Client: The target is the hemerythrin-like domain-containing protein from an unclassified Mycobacterium.
Target sequence: MPTDAFDMAIAHRAFRNGLHDAPLLVRSVVAGDTARSAVVGAHLEFIVAALHHHHAAEDDLIWPKLHARAPASAEDITRMEQAHHGIAEADARVMSVLASWVTSADPWLAQQLVEALEDLSTRVNQHLADEEQNIVPLINQHITPEEWQKCVARGAEFISRKNLRLGLVLSGLVLDASSPDEARRLLSIVPLPQRILIQLFARRTFARYQANLHPIAV
Starting minibinder sequence: SDELMEEFKKELEELEKQGLDEDKLIVIVWDDLKEFIKQNGDDKEAFLKFARKAKKLVRELMRRNE

The two are predicted to dock like this:
């Protein structure tokens, strides 16, 4: 049976949505409101960490196999690796400005943070589209279902003993980006311990997280 | 099945109205689930057994806690 990496595009939707909303959240913080900048800052740290975890699974488990099995596509694979490095650099710039902004909620620092987030979002959107167009076909052709399952399991390890709440929030973000059929299909490939936790808690944990992130929801 | 999971979700909502600490519950369920899988495997039957056990455990821990 050939691999069907249908789950990649679903996970990508969640990251696009999170990064799209990030500048809006920063702009919504009233100047000097450090209670709000702390909440938004923790959210941005979470998004960056989740994105890094997603990329690390690909870097560790997928790119080396594609290099070995699809040498004619080496330029595409190298371009993915370079994009992950560029995104990591953009992440670092976001985190540097964020550290200063969180302590003061200064409007000039907020503008610098928005610009860094917009650059990150542009880089990530381009990279994710490139993966979907040029790499998913290579994954489906060259990575076995068992190997892909290990990559899925590595991604699910974001839900871990030390990171249970934010792991469930990420799962809720992915489910929110999914149709009911997509959500059911996605859950069917998640390892059992994470799958049960997601089914029991993810939507509720995500809803509470969202309520705290947007305290006067409309 | 989906029915068993929906029953458990409804129980969780009811217990939350009584002041359930959700973060603590998540940790307890995770720890019990990991231990359960070590002993019983991770197939479909294990999933169903765990869902039933987790519902009982949550109610018991809530009562012990207050």
């Amino acid at each position: 049976m050939p691999t069907d990496a249908f789950d990649m595009a679903i996970a990508h939707r969640a990251f696009r949505n999170g990064l799209h909303d990030a500048p809006l959240l920063v702009r919504s913080v009233v100047a000097g409101d450090t209670a709000r900048s702390a909440v938004v800052g923790a959210h941005l740290e979470f998004i960056v960490a989740a994105l890094h975890h997603h990329h690390a699974a690909e870097d560790d488990l997928i790119w080396p196999k594609l290099h070995a099995r699809a040498p004619a596509s080496a330029e595409d694979i190298t371009r993915m690796e370079q994009a992950h490095h560029g995104i990591a650099e953009a992440d670092a710039r976001v985190m540097s400005v964020l550290a200063s902004w969180v302590t003061s909620a200064d409007p000039w620092l907020a503008q610098q943070l928005v610009e860094a987030l917009e650059d990150l979002s542009t880089r990530v959107n381009q990279h994710l589209a490139d993966e979907e167009q040029n790499i998913v076909p290579l994954i489906n052709q060259h990575i076995t279902p068992e190997e892909w399952q290990k990559c899925v399991a590595r991604g699910a390890e974001f839900i871990s003993r030390k990171n249970l709440r934010l792991g469930l929030v990420l799962s809720g973000l992915v489910l929110d980006a999914s149709s009911p059929d997509e959500a059911r299909r996605l859950l069917s490939i998640v390892p059992l311990p994470q799958r049960i936790l997601i089914q029991l808690f993810a939507r509720r944990t995500f809803a509470r997280y969202q309520a705290n992130l947007h305290p006067i929801a409309v | 099945s989906d029915e068993l999971m929906e029953e458990f979700k409804k129980e969780l909502e009811e217990l939350e109205k009584q002041g359930l600490d959700e973060d603590k519950l998540i940790v307890i369920v995770w720890d019990d689930l990991k231990e359960f899988i070590k002993q019983n495997g991770d197939d479909k039957e294990a999933f169903l057994k765990f869902a039933r056990k987790a519902k009982k455990l949550v109610r018991e821990l809530m009562r012990r806690n207050e």
All structures and outcomes here are computed by a structure prediction model; none is an assay result. Take Leu33→Asn first. Leu33 is on the binder's helix 2, packed on the target's Pro193 and Ile196. What happens to the mutant?

Consultant: It is expected to be a much weaker binder, so the parent sequence stays as it is. The model no longer settles on a reliable placement, leaving no new contacts to read. A likely reason is that Asn puts a polar group where Leu had given a greasy surface to Pro193 and Ile196.

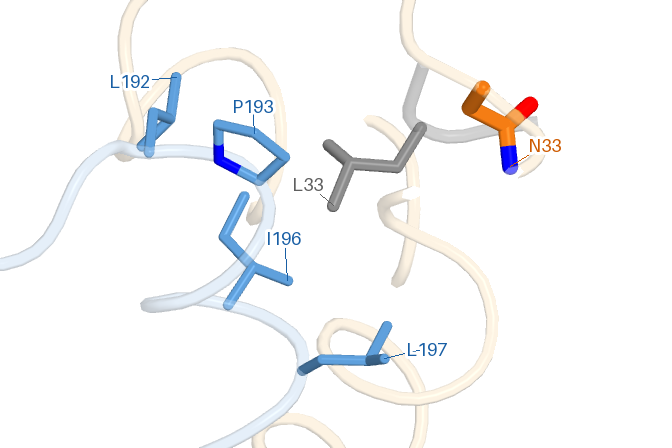
Leu33→Asn, with the old side chain in gray, the new one in orange and target residues Leu192, Pro193, Ile196 and Leu197 in blue, laid onto the earlier design's pose. In every panel, a dashed line is a polar contact in that particular model; the text follows the consensus of the predictions, so the two can differ.

Client: Now a double mutant, Phe8→Leu with Val29→Ala. In the parent, Phe8 on helix 1 touches the target's Leu200, and Val29 on helix 2 touches its Phe201.

Consultant: Predicted binding is greatly reduced, and the parent is kept. Again the mutant has no dependable pose. Both mutations trim hydrophobic side chains, so lost packing is a plausible cause, but the pair cannot show which one matters more.

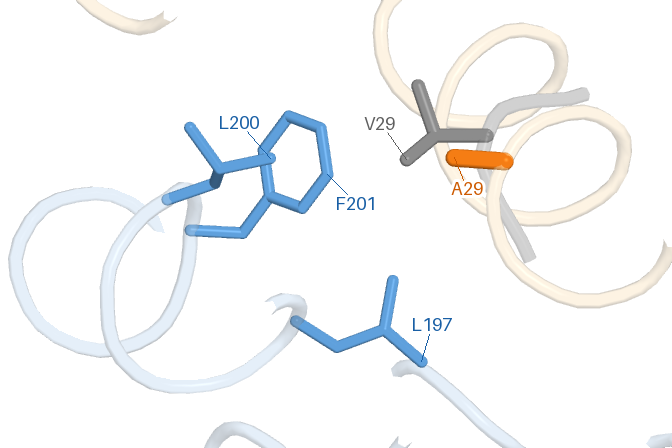
Val29→Ala beside target residues Leu197, Leu200 and Phe201.

Client: What about Ile26→Asn? Ile26 sits on helix 2 against the target's Leu164, Leu168 and Phe201.

Consultant: This mutation is computed to be strongly unfavorable, and the parent sequence does not change. The complex loses its well-defined placement. Polar Asn is probably a poor partner for three hydrophobic target residues.

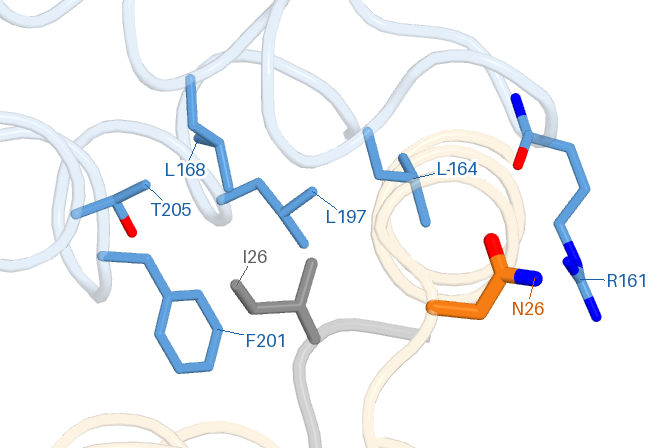
Ile26→Asn laid onto the earlier design's pose, with target residues Arg161, Leu164, Leu168, Leu197, Phe201 and Thr205.

Client: Asp43→His is in the loop after helix 2. Asp43 only just reaches the target's Leu192. Does the mutation matter?

Consultant: Yes: the mutant is expected to be a far weaker binder, and the parent stands. No trustworthy pose emerges. So slight a contact doesn't explain so large a drop, and the cause remains open.

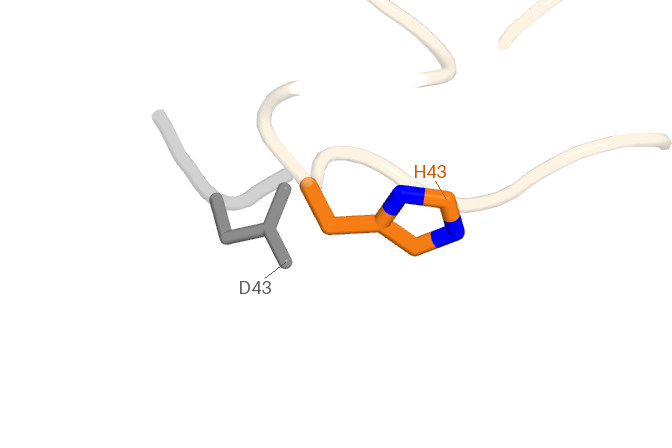
Asp43→His in the binder's loop, where no target residue is close enough to be drawn.

Client: Next, Asp23→Glu together with Asp32→Phe, both on helix 2. Asp23 forms a salt bridge with the target's Arg165; Asp32 has no steady target contact.

Consultant: Predicted binding is improved, and this double mutant becomes the parent sequence. Neither new side chain holds a steady target contact. Elsewhere, the binder's Lys44 now packs on Leu192 and Ile196 and hydrogen-bonds to Gln199, while Phe47 loses Leu192 and Phe50 loses Ile196. These contacts don't clearly account for the gain, nor do they divide it between the two mutations.

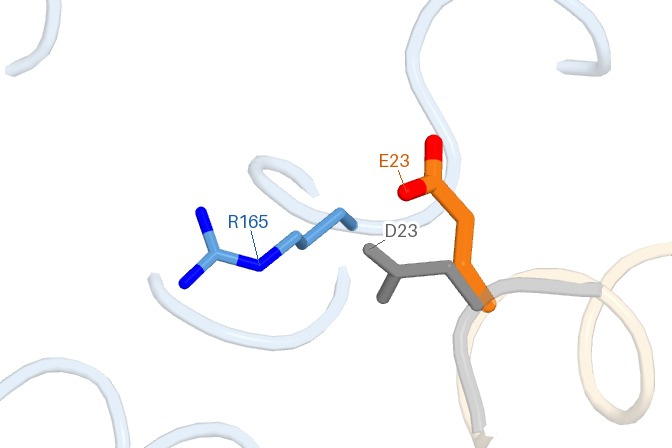
Asp23→Glu beside target residue Arg165.

Client: In this new parent, take Glu22→Ser with Lys44→Asn. Glu22 packs on the target's Phe201 and Arg208, hydrogen-bonds to Thr205 and forms a salt bridge with Arg208. Lys44, on helix 3, has the contacts you just described.

Consultant: Predicted binding is essentially unchanged, so the mutant is not carried forward. Ser22 keeps a hydrogen bond to Arg208, whereas Asn44 has no steady target contact. The binder's Glu13 and Trp30 pick up packing on Arg204 and Ser160, which may offset some of the loss.

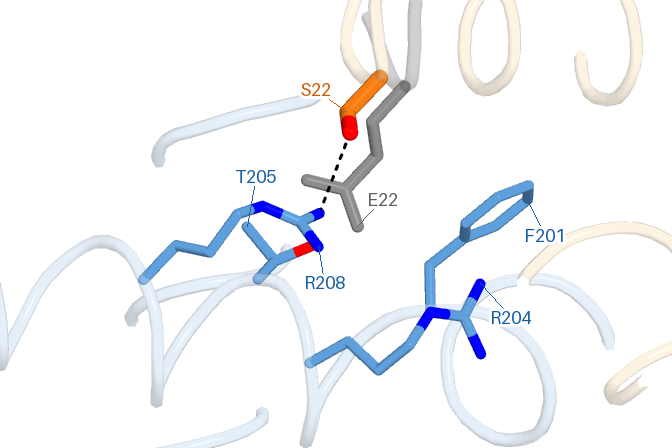
Glu22→Ser beside target residues Phe201, Arg204, Thr205 and Arg208.

Client: Try Val29→Phe. Val29 now packs on the target's Leu197 and Phe201.

Consultant: The mutant is expected to be a much weaker binder, and the parent is retained. Phe29 touches Leu200 and Phe201 but gives up Leu197. Glu22 loses its packing on Arg208, and Lys44 its packing on Leu192 and Ile196. The bulkier ring probably fits poorly here, although it is hydrophobic.

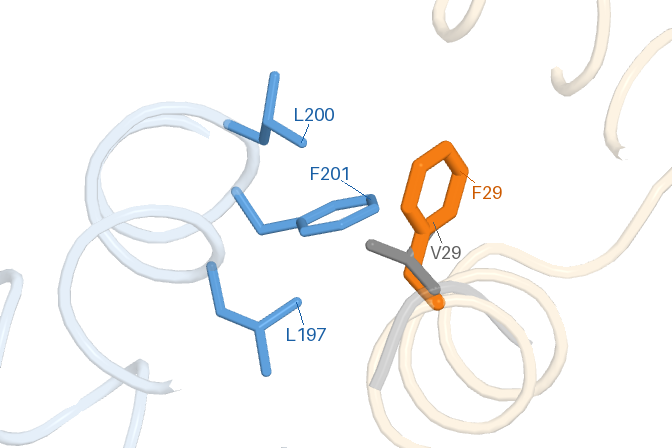
Val29→Phe beside target residues Leu197, Leu200 and Phe201.

Client: How does Ile37→Leu with Asp43→Tyr do? Ile37, on helix 2, packs on the target's Leu192 and Pro193, while Asp43 is only at the edge of Leu192.

Consultant: Predicted binding falls sharply; the parent sequence holds. Leu37 keeps Pro193 but loses Leu192, and Tyr43 makes no steady target contact. The binder's Asp42 and Lys44 also leave Leu192, and Met5 leaves Gln199. Weaker packing around Leu192 may contribute, but the two mutations aren't separated.

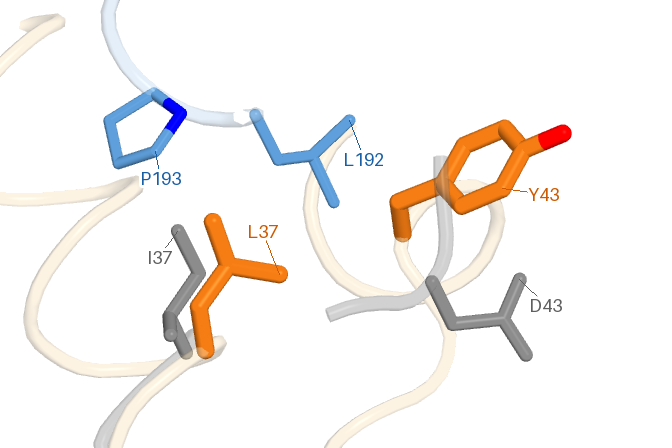
Ile37→Leu and Asp43→Tyr, with target residues Leu192 and Pro193.

Client: Consider Glu22→Gln alone. It replaces the acid that contacts Phe201, Thr205 and Arg208 on the target.

Consultant: The predictions put it level with the parent, which remains in place. Gln22 retains a hydrogen bond to Arg208 without the charge. Polarity at this position may be enough, since Ser22 was also tolerated in its double mutant.

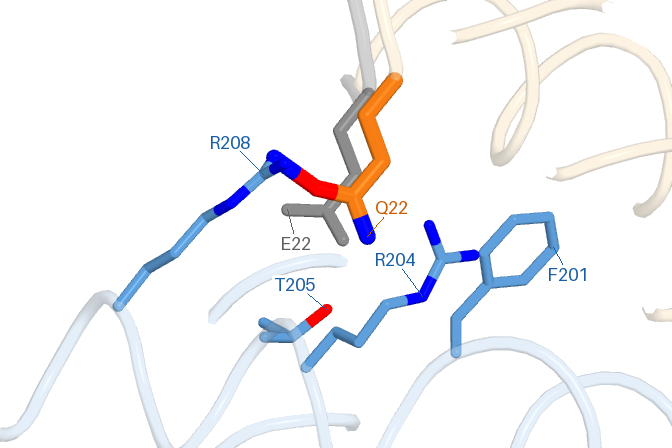
Glu22→Gln beside target residues Phe201, Arg204, Thr205 and Arg208.

Client: And Glu13→Gln with Ile37→Pro? Glu13 on helix 1 has a salt bridge with the target's Arg204; Ile37 packs on Leu192 and Pro193.

Consultant: The combination is computed to be highly unfavorable, so the parent sequence is kept. Gln13 has only a marginal contact with Arg204, and Pro37 has none that is steady. Asp42 and Lys44 lose Leu192, and Glu22 loses packing on Arg208; new contacts from Trp30 to Ile159 and Leu33 to Leu197 don't compensate. Proline tends to disrupt helices, which makes it the likelier culprit, though the pair doesn't prove it.

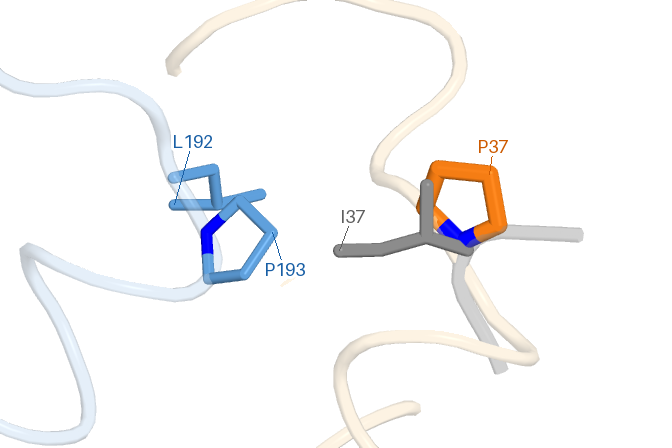
Ile37→Pro beside target residues Leu192 and Pro193.

Client: Then Lys34→Ile with Phe50→Ser. Lys34 on helix 2 packs on the target's Pro193; Phe50 on helix 3 has no steady target contact.

Consultant: There is no real change in predicted binding, and the parent stays. Ile34 still packs on Pro193, and Ser50 is as uninvolved as Phe50 was. Glu22 loses its packing on Arg208, apparently at little cost.

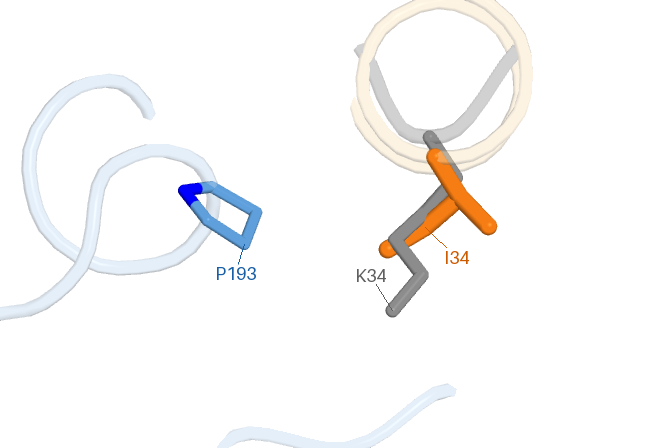
Lys34→Ile beside target residue Pro193.

Client: What does Glu13→Phe with Glu22→Arg do? These acids form salt bridges with the target's Arg204 and Arg208, respectively.

Consultant: The mutant is expected to bind far more weakly, leaving the parent unchanged. Its placement is too uncertain for contacts to be read. Arg22 would bring positive charge towards an arginine-rich patch, so repulsion is a plausible factor, but Phe13 could also contribute.

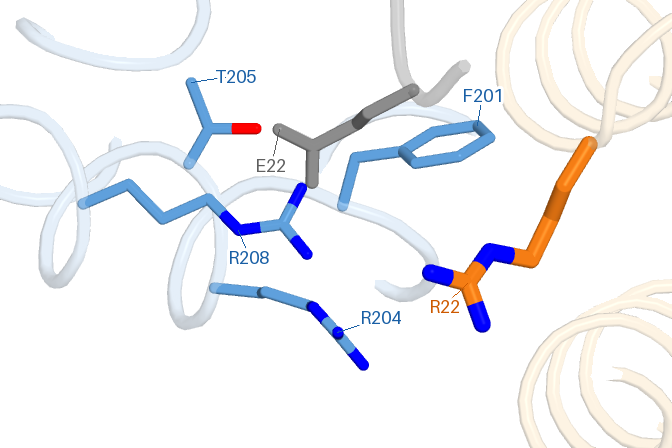
Glu22→Arg laid onto the earlier design's pose, with target residues Phe201, Arg204, Thr205 and Arg208.

Client: Asp31→Glu with Lys44→Arg keeps both charges. Asp31 on helix 2 packs on and salt-bridges the target's Arg161; Lys44 contacts Leu192, Ile196 and Gln199.

Consultant: Predicted binding is reduced, and the parent is retained. Arg44 preserves all of Lys44's contacts, but Glu31 has no steady one. Val27, Trp30 and Lys34 lose Leu164, Arg161 and Pro193, respectively, while Leu33 gains Leu197. The longer Glu side chain may suit Arg161 less well, though the pair leaves this unproven.

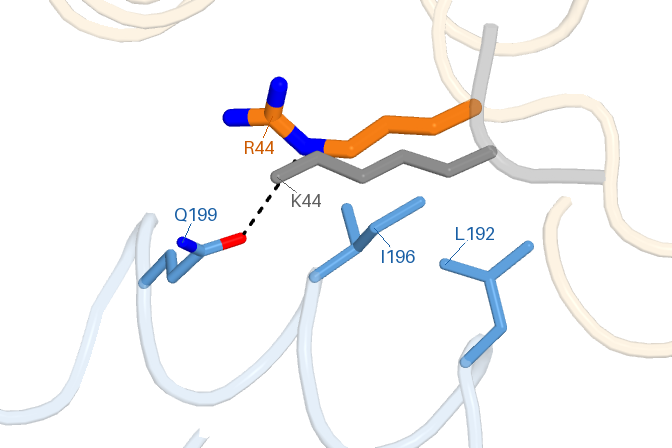
Lys44→Arg beside target residues Leu192, Ile196 and Gln199.

Client: Now Lys34→Ile with Asp43→Tyr. Lys34 packs on the target's Pro193, and Asp43 lies at the margin of Leu192.

Consultant: This mutant is expected to be a weaker binder, so it is set aside. Ile34 just grazes Pro193, and Tyr43 has no steady target contact. Asp42 and Lys44 lose Leu192, Glu22 loses packing on Arg208, and Trp30 gains Ser160. Lys34→Ile was tolerated alongside Phe50→Ser, so Tyr43 is the more suspect change, without being isolated.

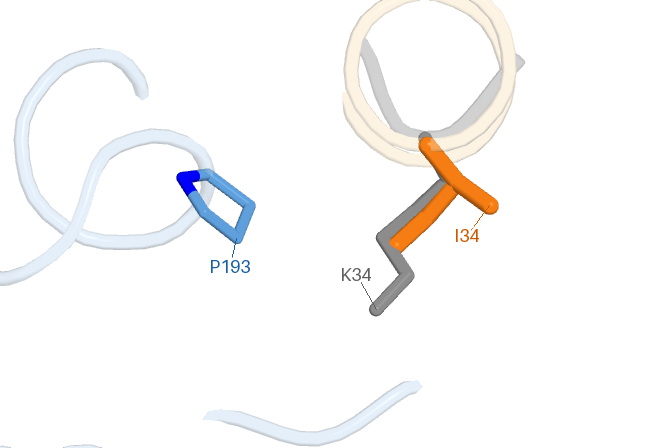
Lys34→Ile beside target residue Pro193.

Client: Val27→Glu puts an acid on helix 2 where Val27 packs on the target's Leu164. What is the result?

Consultant: Predicted binding is greatly improved, and this mutant becomes the parent sequence. Glu27 itself has little contact with Leu164, but the whole pose shifts. Phe47 gains Leu192 and Pro193, and Ala51 gains Ile196, while Met5 and Phe8 lose their contacts with Leu200 and Met5 also leaves Gln199. The gain accompanies this new placement; the contacts don't show why Glu27 favors it.

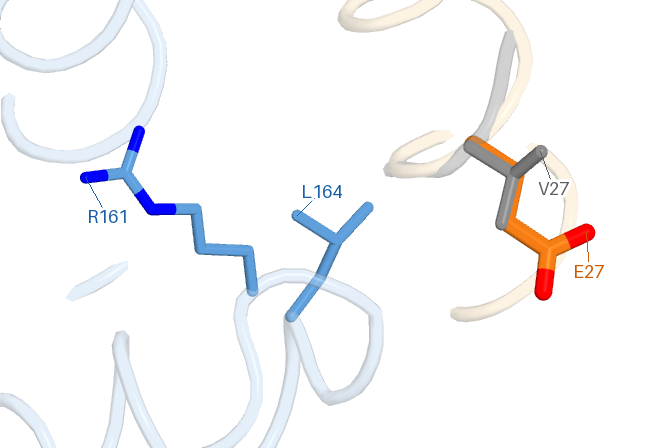
Val27→Glu beside target residues Arg161 and Leu164.

Client: In the shifted pose, Met62 on helix 3 packs on the target's Phe201 and Arg204. How does Met62→Gln fare?

Consultant: It is predicted to bind about as well as the parent, which is kept. Gln62 still packs on Arg204 but no longer on Phe201. Losing that one hydrophobic contact seems affordable here.

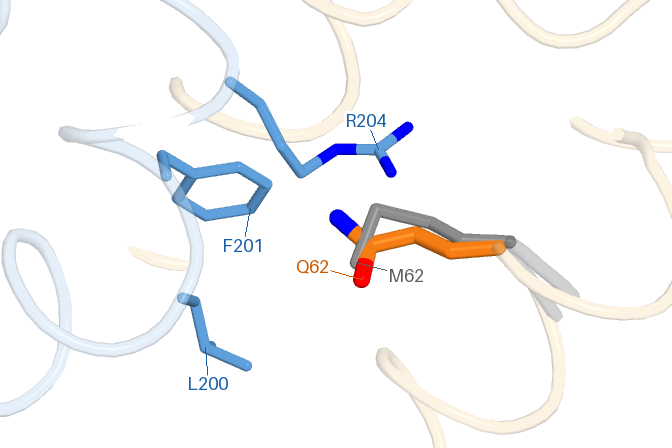
Met62→Gln beside target residues Leu200, Phe201 and Arg204.

Client: Next, Glu23→Asp with Val29→Leu. Glu23 now has a salt bridge with the target's Arg165, and Val29 packs on Leu197 and Phe201.

Consultant: The pair leaves predicted binding unchanged, and the parent sequence with it. Asp23 pairs with Arg208 instead of Arg165; Leu29 keeps Leu197 but not Phe201. Retaining an acid and a mid-sized hydrophobic residue probably helps explain the tolerance.

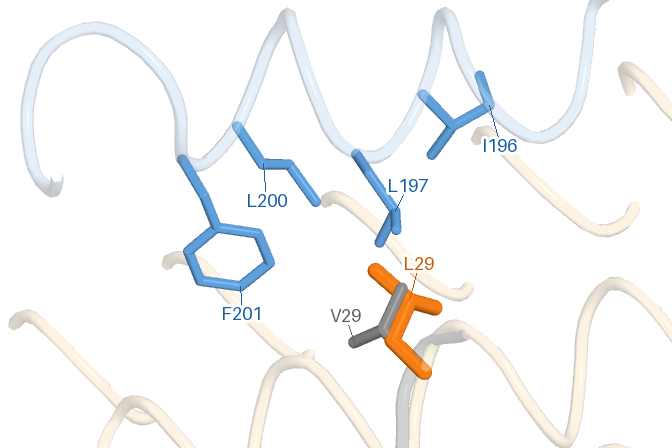
Val29→Leu beside target residues Ile196, Leu197, Leu200 and Phe201.

Client: And Lys34→Ile with Met62→Gln? In this parent Lys34 has no steady target contact, while Met62 packs on Phe201 and Arg204.

Consultant: The double mutant is expected to be a stronger binder and becomes the parent sequence. Ile34 packs on Pro193, and Gln62 stays on Arg204. Glu27 now packs on Arg161 and Leu164 and forms a salt bridge with Arg161. Met62→Gln alone made no difference in this same parent, so the gain probably depends on Ile34, alone or in combination.

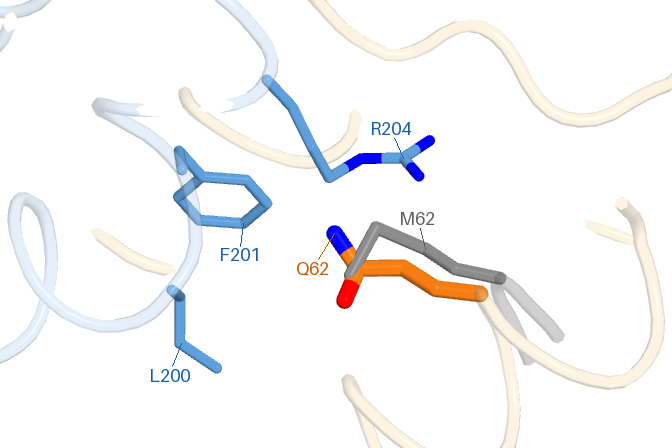
Met62→Gln beside target residues Leu200, Phe201 and Arg204.

Client: Which sequence is the overall best?

Consultant: This last double mutant, which is predicted to bind far more strongly than the starting design.
Final binder sequence: SDELMEEFKKELEELEKQGLDEEKLIEIVWDFLIEFIKQNGDDKEAFLKFARKAKKLVRELQRRNE

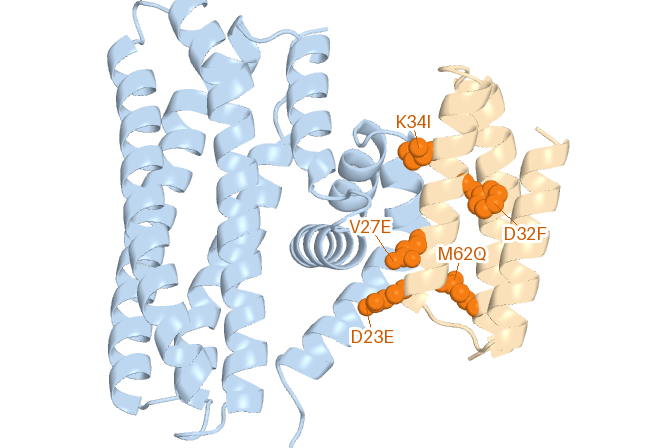
The whole final complex, with the target in pale blue, the binder in pale orange and the side chains that differ from the start as orange spheres.

Client: So what does this target want from a binder?

Consultant: The predictions favor a hydrophobic face on helix 2, edged with acids. Ile26, Val29, Leu33 and Ile37 meet the target's leucines, Pro193, Ile196 and Phe201, with Trp30 alongside. Asn is strongly disfavored at 26 and 33. Position 29 accepts Val or, alongside Glu23→Asp, Leu, but not Phe. Pro at 37 is best avoided, though it was tried only in a pair. Ile34 can add packing on Pro193, but its benefit depends on the surrounding sequence.

Around that face, the target's arginines favor acids: Glu23 for Arg165, and Glu27 and Asp31 for Arg161. Glu22 can reach Arg204 and Arg208, yet neutral polar residues do about as well there; Arg is a poor prospect, with the doubt that it came alongside Phe13. On helix 3, Phe47, Ala51, Lys55 and Val58 support the final interface, although none was mutated, and position 62 tolerates Met or Gln. Finally, the predictions favor leaving Asp43 alone: His is strongly unfavorable, and both pairs containing Tyr43 are weaker, even though this loop residue hardly meets the target.